# Changing a minibinder against an Aim19 homolog

A tryptophan sat amid the helical, mostly hydrophobic site on this target, the Schizosaccharomyces homolog of altered inheritance of mitochondria protein 19. All structures and binding outcomes here were predictions, with no affinity measurements behind them.

Target sequence: MENKELRKSYFQRIYQSYIPAYAFGGALIASVPRAFKRPYGGPFVPGCLLCGGFNAIGGLAIASGDLTNGSGICTAWSIAYLMINATKSIKSFRLYPIALTTFATANAVGYGKTFMNEY

Starting minibinder: HHKAMSALIMSTAEEMVANELQEVKDVANEMKEDVKGSGEEVAMIDATYNFIAAQAGKSLADLQRILDALN

Predicted structure:
């Protein structure tokens, strides 16, 4: 019944928009000064720039109506971030790297589901 | 100037992406060593890397289109 389509989870509806991509991308770009000085289990500067920048580009694609490509880009860069940074972030026991890793996990799952639904 | 700046940005982005993909590949290879002897898990790790690499290429293509639009 079409009422089930109207009851899509709040989580899934958020990840049909550009907002989590810009938020995560912005957080990574804002992390550049800290990554430069004292990374302490967080991402290095090249990772902040690439993951942040390309999440923003993926978000731009979503905002322009290309949900499939934008969600795919955001998914891939979130997974890449996790592969490189998740273990050191969790082992650091510091809020900053763990928060970024948590954000990346949420985006990988959310945009990953969006990408698979669009494909 | 604009053309030269766009070309420098693309060349730098391509090099940085290649380096980042190599780091992802190194992590994927470590994960495959941890699961040695499980063909299904190795195939999943390889598929994940291939997906990331394909989307990185699309990301660079999108960057190129943005830079072209600014010129």
């Amino acid at each position: 019944m079409e009422n089930k389509e109207l009851r899509k989870s709040y989580f899934q509806r958020i990840y049909q928009s550009y907002i989590p991509a810009y938020a995560f991308g912005g957080a990574l770009i804002a992390s550049v000064p800290r990554a430069f000085k004292r990374p302490y289990g967080g991402p290095f500067v090249p990772g902040c720039l690439l993951c942040g920048g390309f999440n923003a580009i993926g978000g731009l694609a979503i905002a322009s109506g290309d949900l499939t490509n934008g969600s795919g880009i955001c998914t891939a860069w979130s997974i890449a971030y996790l592969m490189i940074n998740a273990t050191k972030s969790i082992k650091s026991f510091r809020l900053y790297p763990i928060a970024l890793t948590t954000f990346a996990t949420a985006n990988a799952v959310g945009y990953g589901k969006t990408f698979m639904n669009e494909y | 100037h604009h053309k030269a700046m766009s070309a420098l940005i693309m060349s730098t982005a391509e090099e940085m992406v290649a380096n980042e993909l190599q780091e992802v590949k190194d992590v994927a290879n470590e994960m495959k060593e941890d699961v040695k002897g499980s063909g299904e898990e190795v195939a999943m790790i390889d598929a994940t890397y291939n997906f990331i690499a394909a989307q990185a290429g699309k990301s660079l293509a999108d960057l190129q289109r943005i830079l072209d639009a600014l010129n």

The binder's first helix lay against target L50, M83 and I84. Its second covered the target from G72 to A80 and continued to F54 and I57, with binder S59 hydrogen-bonded to the tryptophan, W77. Each mutant was made from the best design so far, its parent, and changed positions always refer to the binder.

## K to E at position 3, E to Q at 15, Q to H at 55, D to L at 62

The predicted effect of these changes was that binding got neither stronger nor weaker, and the parent stayed. Positions 3 and 15 made no steady contact. H55 added target I73 and F115 to the glutamine's G72 and A76, and L62 settled against target I57, without net benefit.

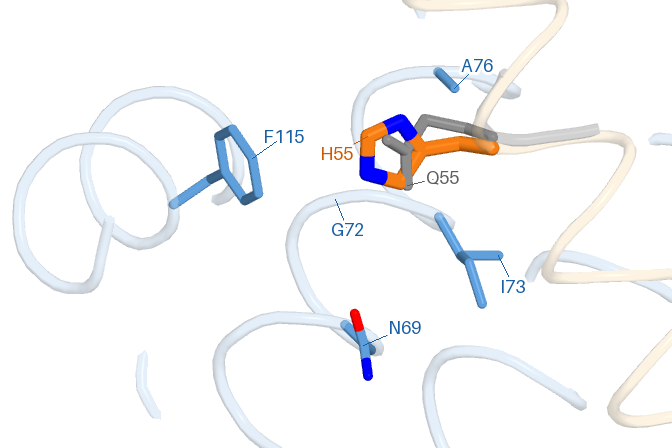
Q to H at position 55, with the old side chain gray, the new one orange, and target residues, including I73 and F115, blue. Only one of the repeated predictions is pictured each time, with dashes for its possible hydrogen bonds; the description keeps to bonds found in a majority of the models.

## Q to N at position 55, K to H at 58, L to E at 60, I to L at 66

This set greatly weakened the predicted interaction, leaving no reliable binding mode. Shortening residue 55 may have withdrawn it from target G72 and A76, while E60 put a charge near target F54.

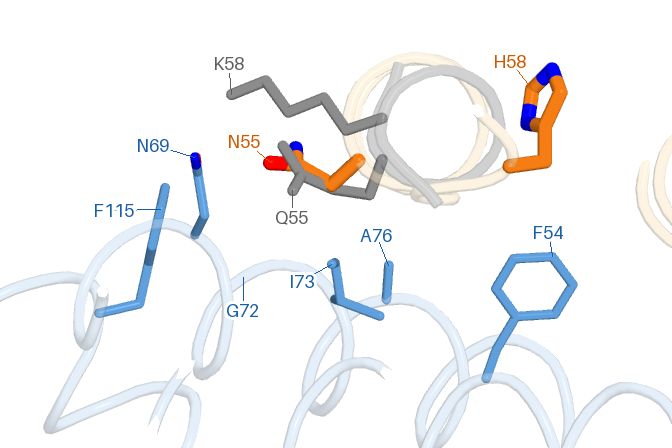
Q to N at position 55 and K to H at 58, with target N69, G72, I73 and A76.

## V to L at position 24, I to W at 52, K to W at 58, S to K at 59

Against the parent, modelled binding was far inferior, and the mutant could not be placed confidently. V24 and I52 had both fitted against target A80, so larger replacements probably crowded that helix. S59, the partner of target W77, was also gone.

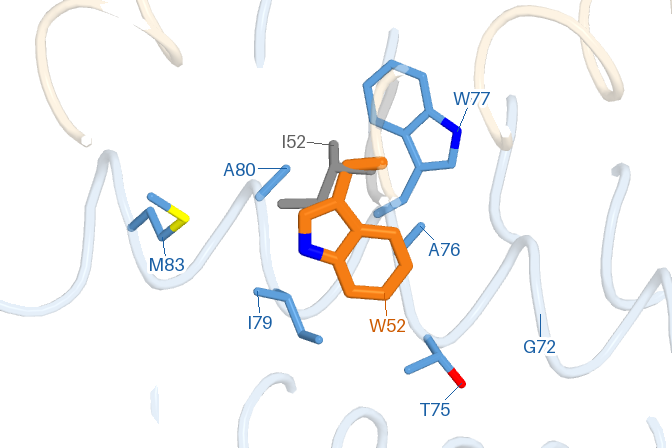
I to W at position 52, laid onto the earlier design's pose, with target A76, I79 and A80.

## M to G at position 16, E to Q at 23, V to F at 24, F to M at 51

The predicted result was much weaker binding, with no dependable pose. Glycine removed the side chain covering target P46, L49 and L50, and methionine replaced the ring lying on target G72, T75, A76 and F115. Either could have mattered, as could the bulk at 24.

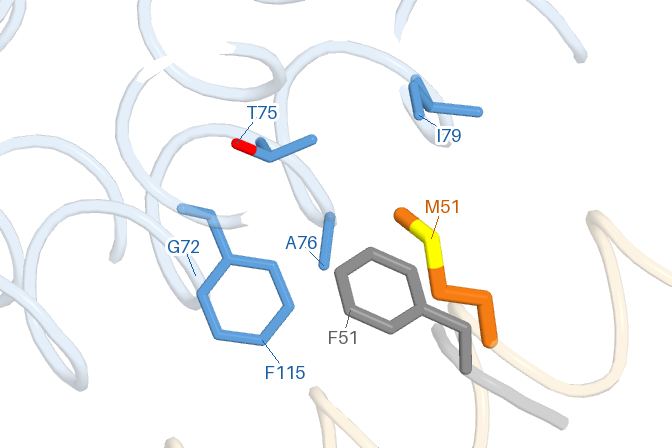
F to M at position 51, with target G72, T75, A76 and F115.

## E to L at position 20, E to D at 23, M to F at 31, F to L at 51

These changes sharply weakened the modelled interaction and left the docking uncertain. Leucine looked chemically reasonable beside target L50 and I84, where E20 had been, but any benefit may have been swamped by losing the F51 ring.

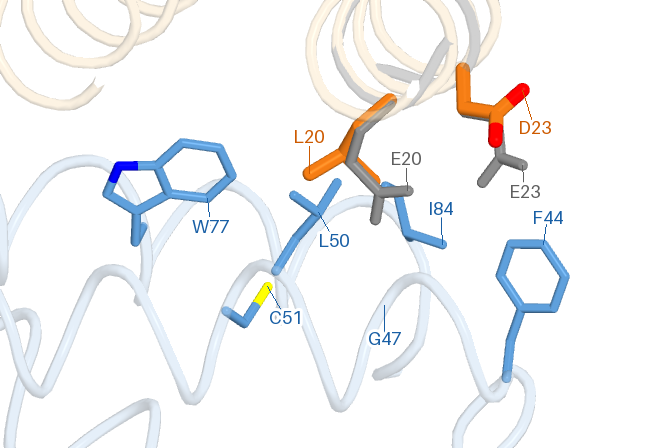
E to L at position 20 and E to D at 23, with target L50, W77 and I84.

## T to I at position 12, G to P at 39

In predicted binding this mutant was indistinguishable from the parent, which was retained. Neither position touched the target steadily, before or after.

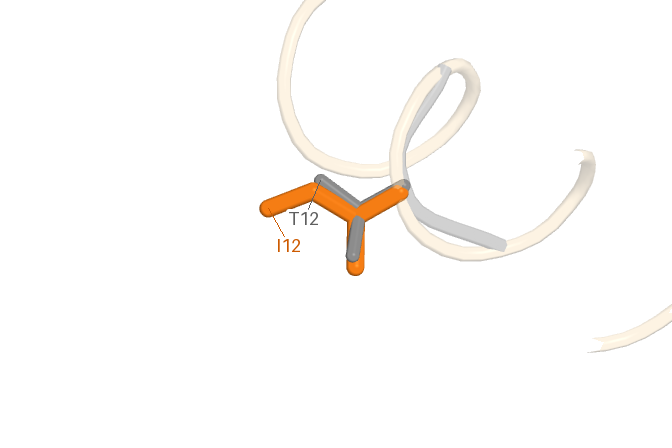
T to I at position 12, with no target residue close enough to draw.

## E to F at position 20, Q to K at 55, A to V at 56, S to I at 59

Binding was expected to become much weaker, and no convincing complex emerged. Isoleucine could not keep the serine's hydrogen bond to target W77, and V56 added bulk beside that ring. The phenylalanine could not be judged separately.

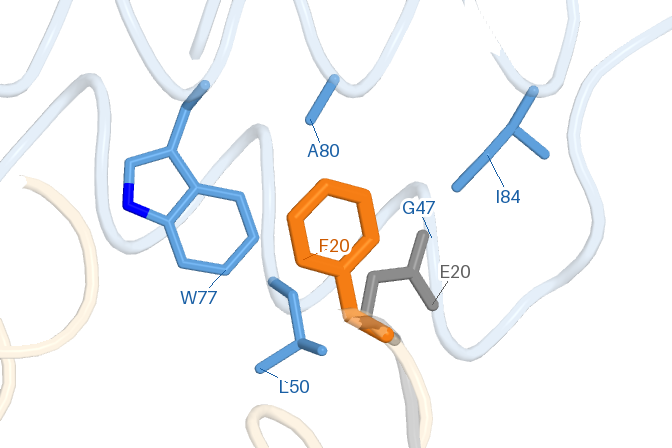
E to F at position 20, laid onto the earlier design's pose, with target L50, W77 and I84.

## E to Y at position 20, Q to H at 55

This pair strengthened the predicted interaction and became the new parent. Y20 kept the glutamate's contacts with target L50 and I84 and added G47, C51 and W77, plausibly because a broad ring suited that greasy surface better than a carboxylate. H55 again reached target I73 and F115. Binder A56 closed onto target W77, while M16 let go of target L49. H55 had earlier appeared in a neutral mutant, which pointed toward the tyrosine, though neither was tested alone.

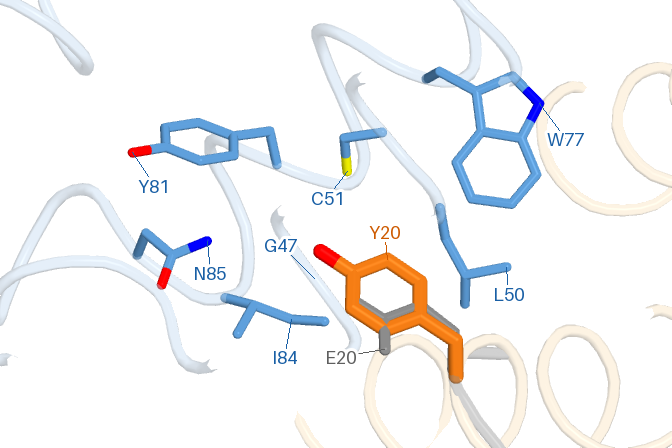
E to Y at position 20, with target G47, L50, C51, W77 and I84.

## E to V at position 23, V to P at 27

Modelled binding was far inferior to the new parent's. V23 packed against target I84 and P27 still met M83, but Y20 lost target G47 and V24 lost target A80. Proline, lacking a backbone NH, probably distorted the first helix.

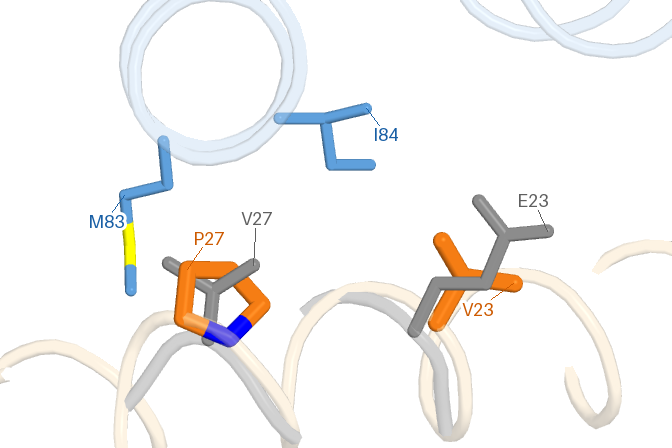
V to P at position 27 and E to V at 23, with target M83 and I84.

## M to P at position 31, L to A at 63

The computed effect was a large loss of binding. Alanine only grazed target F54 and I57, where leucine had packed. Position 31 lost its marginal contact with target M83, and proline may have disrupted the helix too.

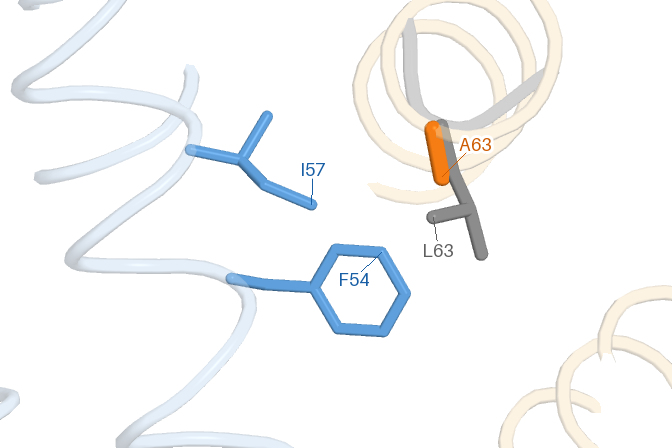
L to A at position 63, with target F54 and I57.

## S to Y at position 59, I to W at 66

These changes severely weakened the computed interaction, leaving no trustworthy pose. Tyrosine probably could not fit where serine had nestled against target F54 and W77. Tryptophan likewise demanded more room beside target I57 and L60.

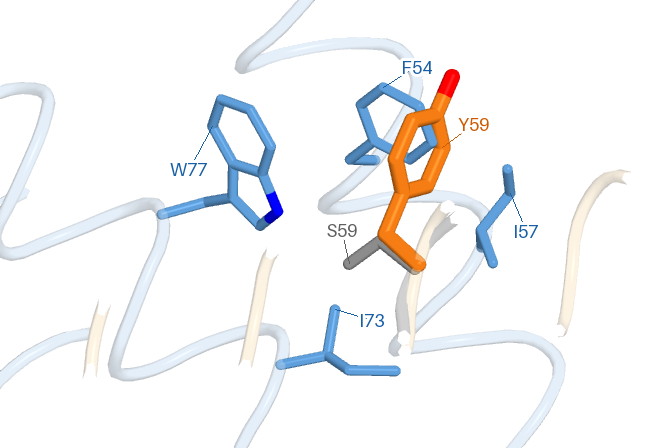
S to Y at position 59, laid onto the earlier design's pose, with target F54 and W77.

## V to I at position 27, A to R at 28, A to R at 56, D to N at 62

Set against the parent, this mutant's predicted binding was inferior. I27 extended from target M83 to I84, while R28 still only brushed M83 and N62 kept target I57. The visible loss was at 56, where arginine gave up alanine's packing on target W77.

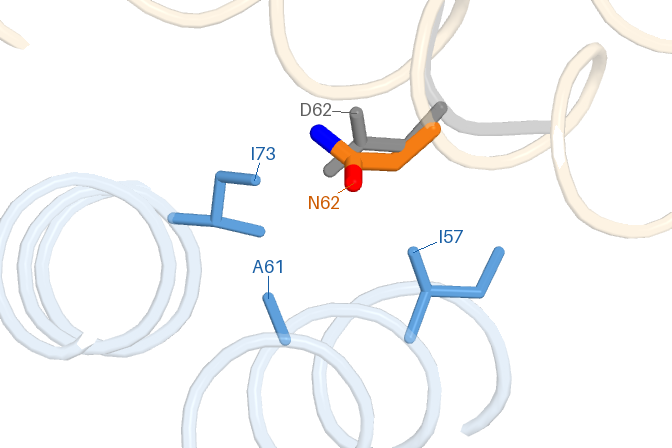
D to N at position 62, with target I57, A61 and I73.

## E to F at position 23, F to Y at 51, S to V at 59, L to V at 63

Binding was predicted to get much weaker, with the binder's placement unresolved. Valine removed the hydroxyl that had bonded to target W77 and shortened the side chain facing target F54 and I57. Whether position 51 could tolerate tyrosine remained open.

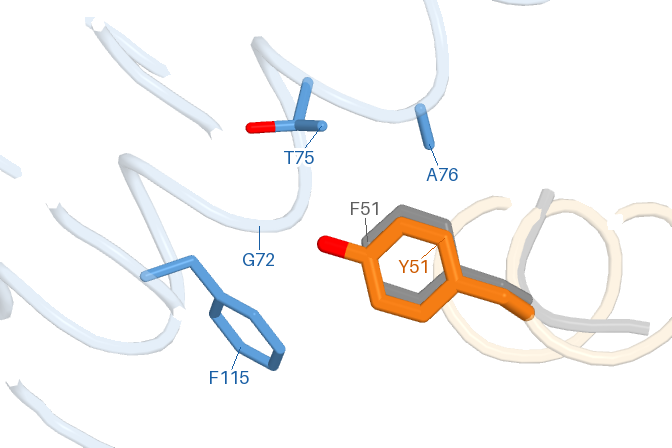
F to Y at position 51, laid onto the earlier design's pose, with target G72, T75, A76 and F115.

## F to M at position 51, A to L at 56, K to Q at 58, L to K at 60

This combination greatly weakened the modelled interaction. M51 held only target A76, losing G72, T75 and F115, which suggested that a flat ring covered this patch better than a flexible chain. L56 stayed on target W77, Q58 met I73, and K60 remained peripheral.

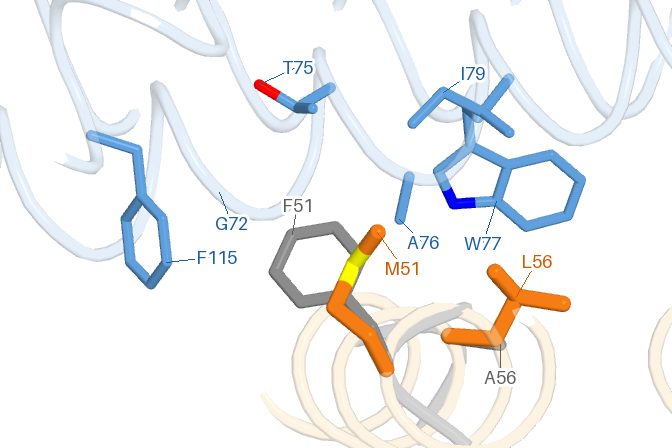
F to M at position 51 and A to L at 56, with target A76, W77 and F115.

## T to K at position 48, A to L at 56

Predicted binding was far inferior to the parent's. L56 touched target A76 as well as W77, but I52 lost target A76 and H55 lost target I73, as though the leucine had propped the helices apart. K48 also gave up threonine's faint contact with target I79 and M83.

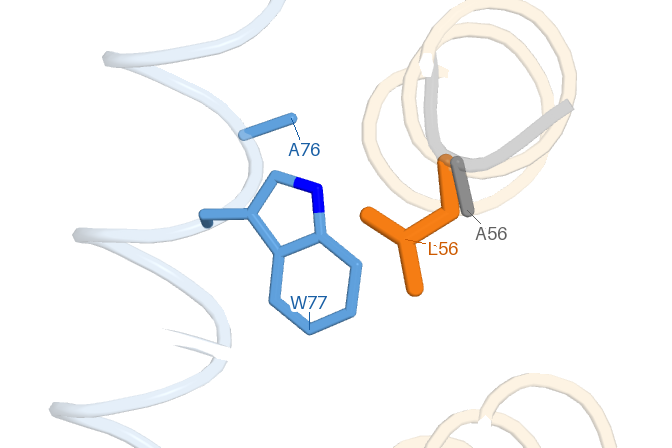
A to L at position 56, with target A76 and W77.

## M to V at position 16, K to S at 58

The predicted effect here was weaker binding. Valine kept target L50 but lost P46, presumably for lack of reach. S58 packed against target I73, while A56 slipped off target W77.

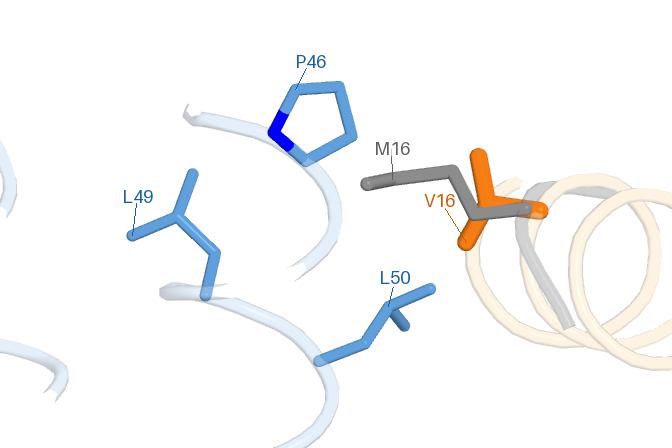
M to V at position 16, with target P46, L49 and L50.

## V to T at position 17, Q to N at 22, E to A at 41, D to L at 62

These changes strengthened the predicted interaction and were carried forward. T17 kept target W77 but lost F54, which binder L60 now covered. L62 offered target I57 a hydrophobic partner in place of aspartate, and K58 hydrogen-bonded to target N69. Positions 22 and 41 stayed off the interface. However, L62 and that bond had also appeared in the neutral first mutant, so the contacts did not fully explain the gain.

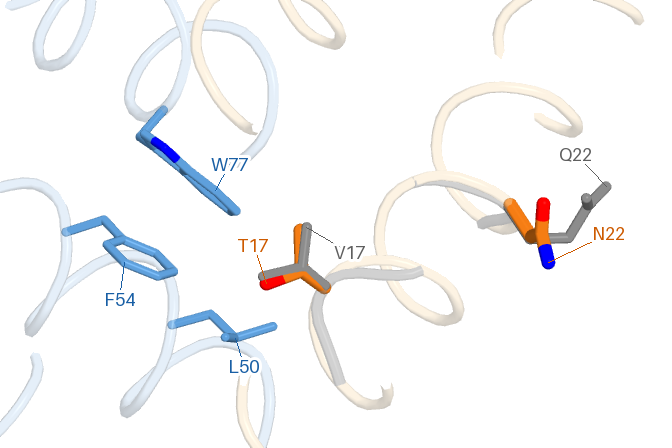
V to T at position 17 and Q to N at 22, with target L50, F54 and W77.

## What the target wanted

That last mutant was the best overall, with a confidently modelled interface and far better predicted binding than the start. It carried T17, Y20, N22, A41, H55 and L62.

Final minibinder: HHKAMSALIMSTAEEMTANYLNEVKDVANEMKEDVKGSGEAVAMIDATYNFIAAHAGKSLALLQRILDALN

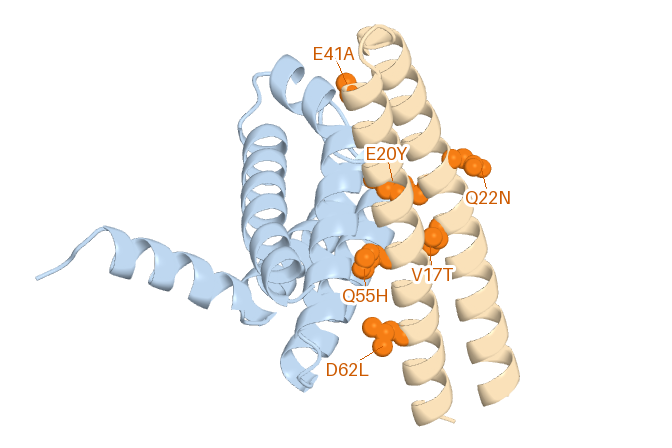
The final complex, with the target pale blue, the binder pale orange and side chains differing from the start as orange spheres.

The predictions favored surrounding target W77 with a tyrosine at binder position 20 and small residues elsewhere: T17, A56 and the hydrogen-bonding S59. Rings at binder 51 and 55, phenylalanine and histidine, suited the patch formed by target G72, A76 and F115.

Aliphatic side chains completed the favored interface. Binder M16 reached target P46, V24, V27 and I52 lined the target helix from A76 to I84, and L60, L62, L63 and I66 covered target F54 and I57. At the edge, binder K58 bonded to target N69.

The predictions argued against enlarging positions 24, 52, 56 or 59, shortening 16 or 63, replacing F51, or putting proline within the first helix's binding stretch. Because every mutant combined changes, each of these preferences remained an inference.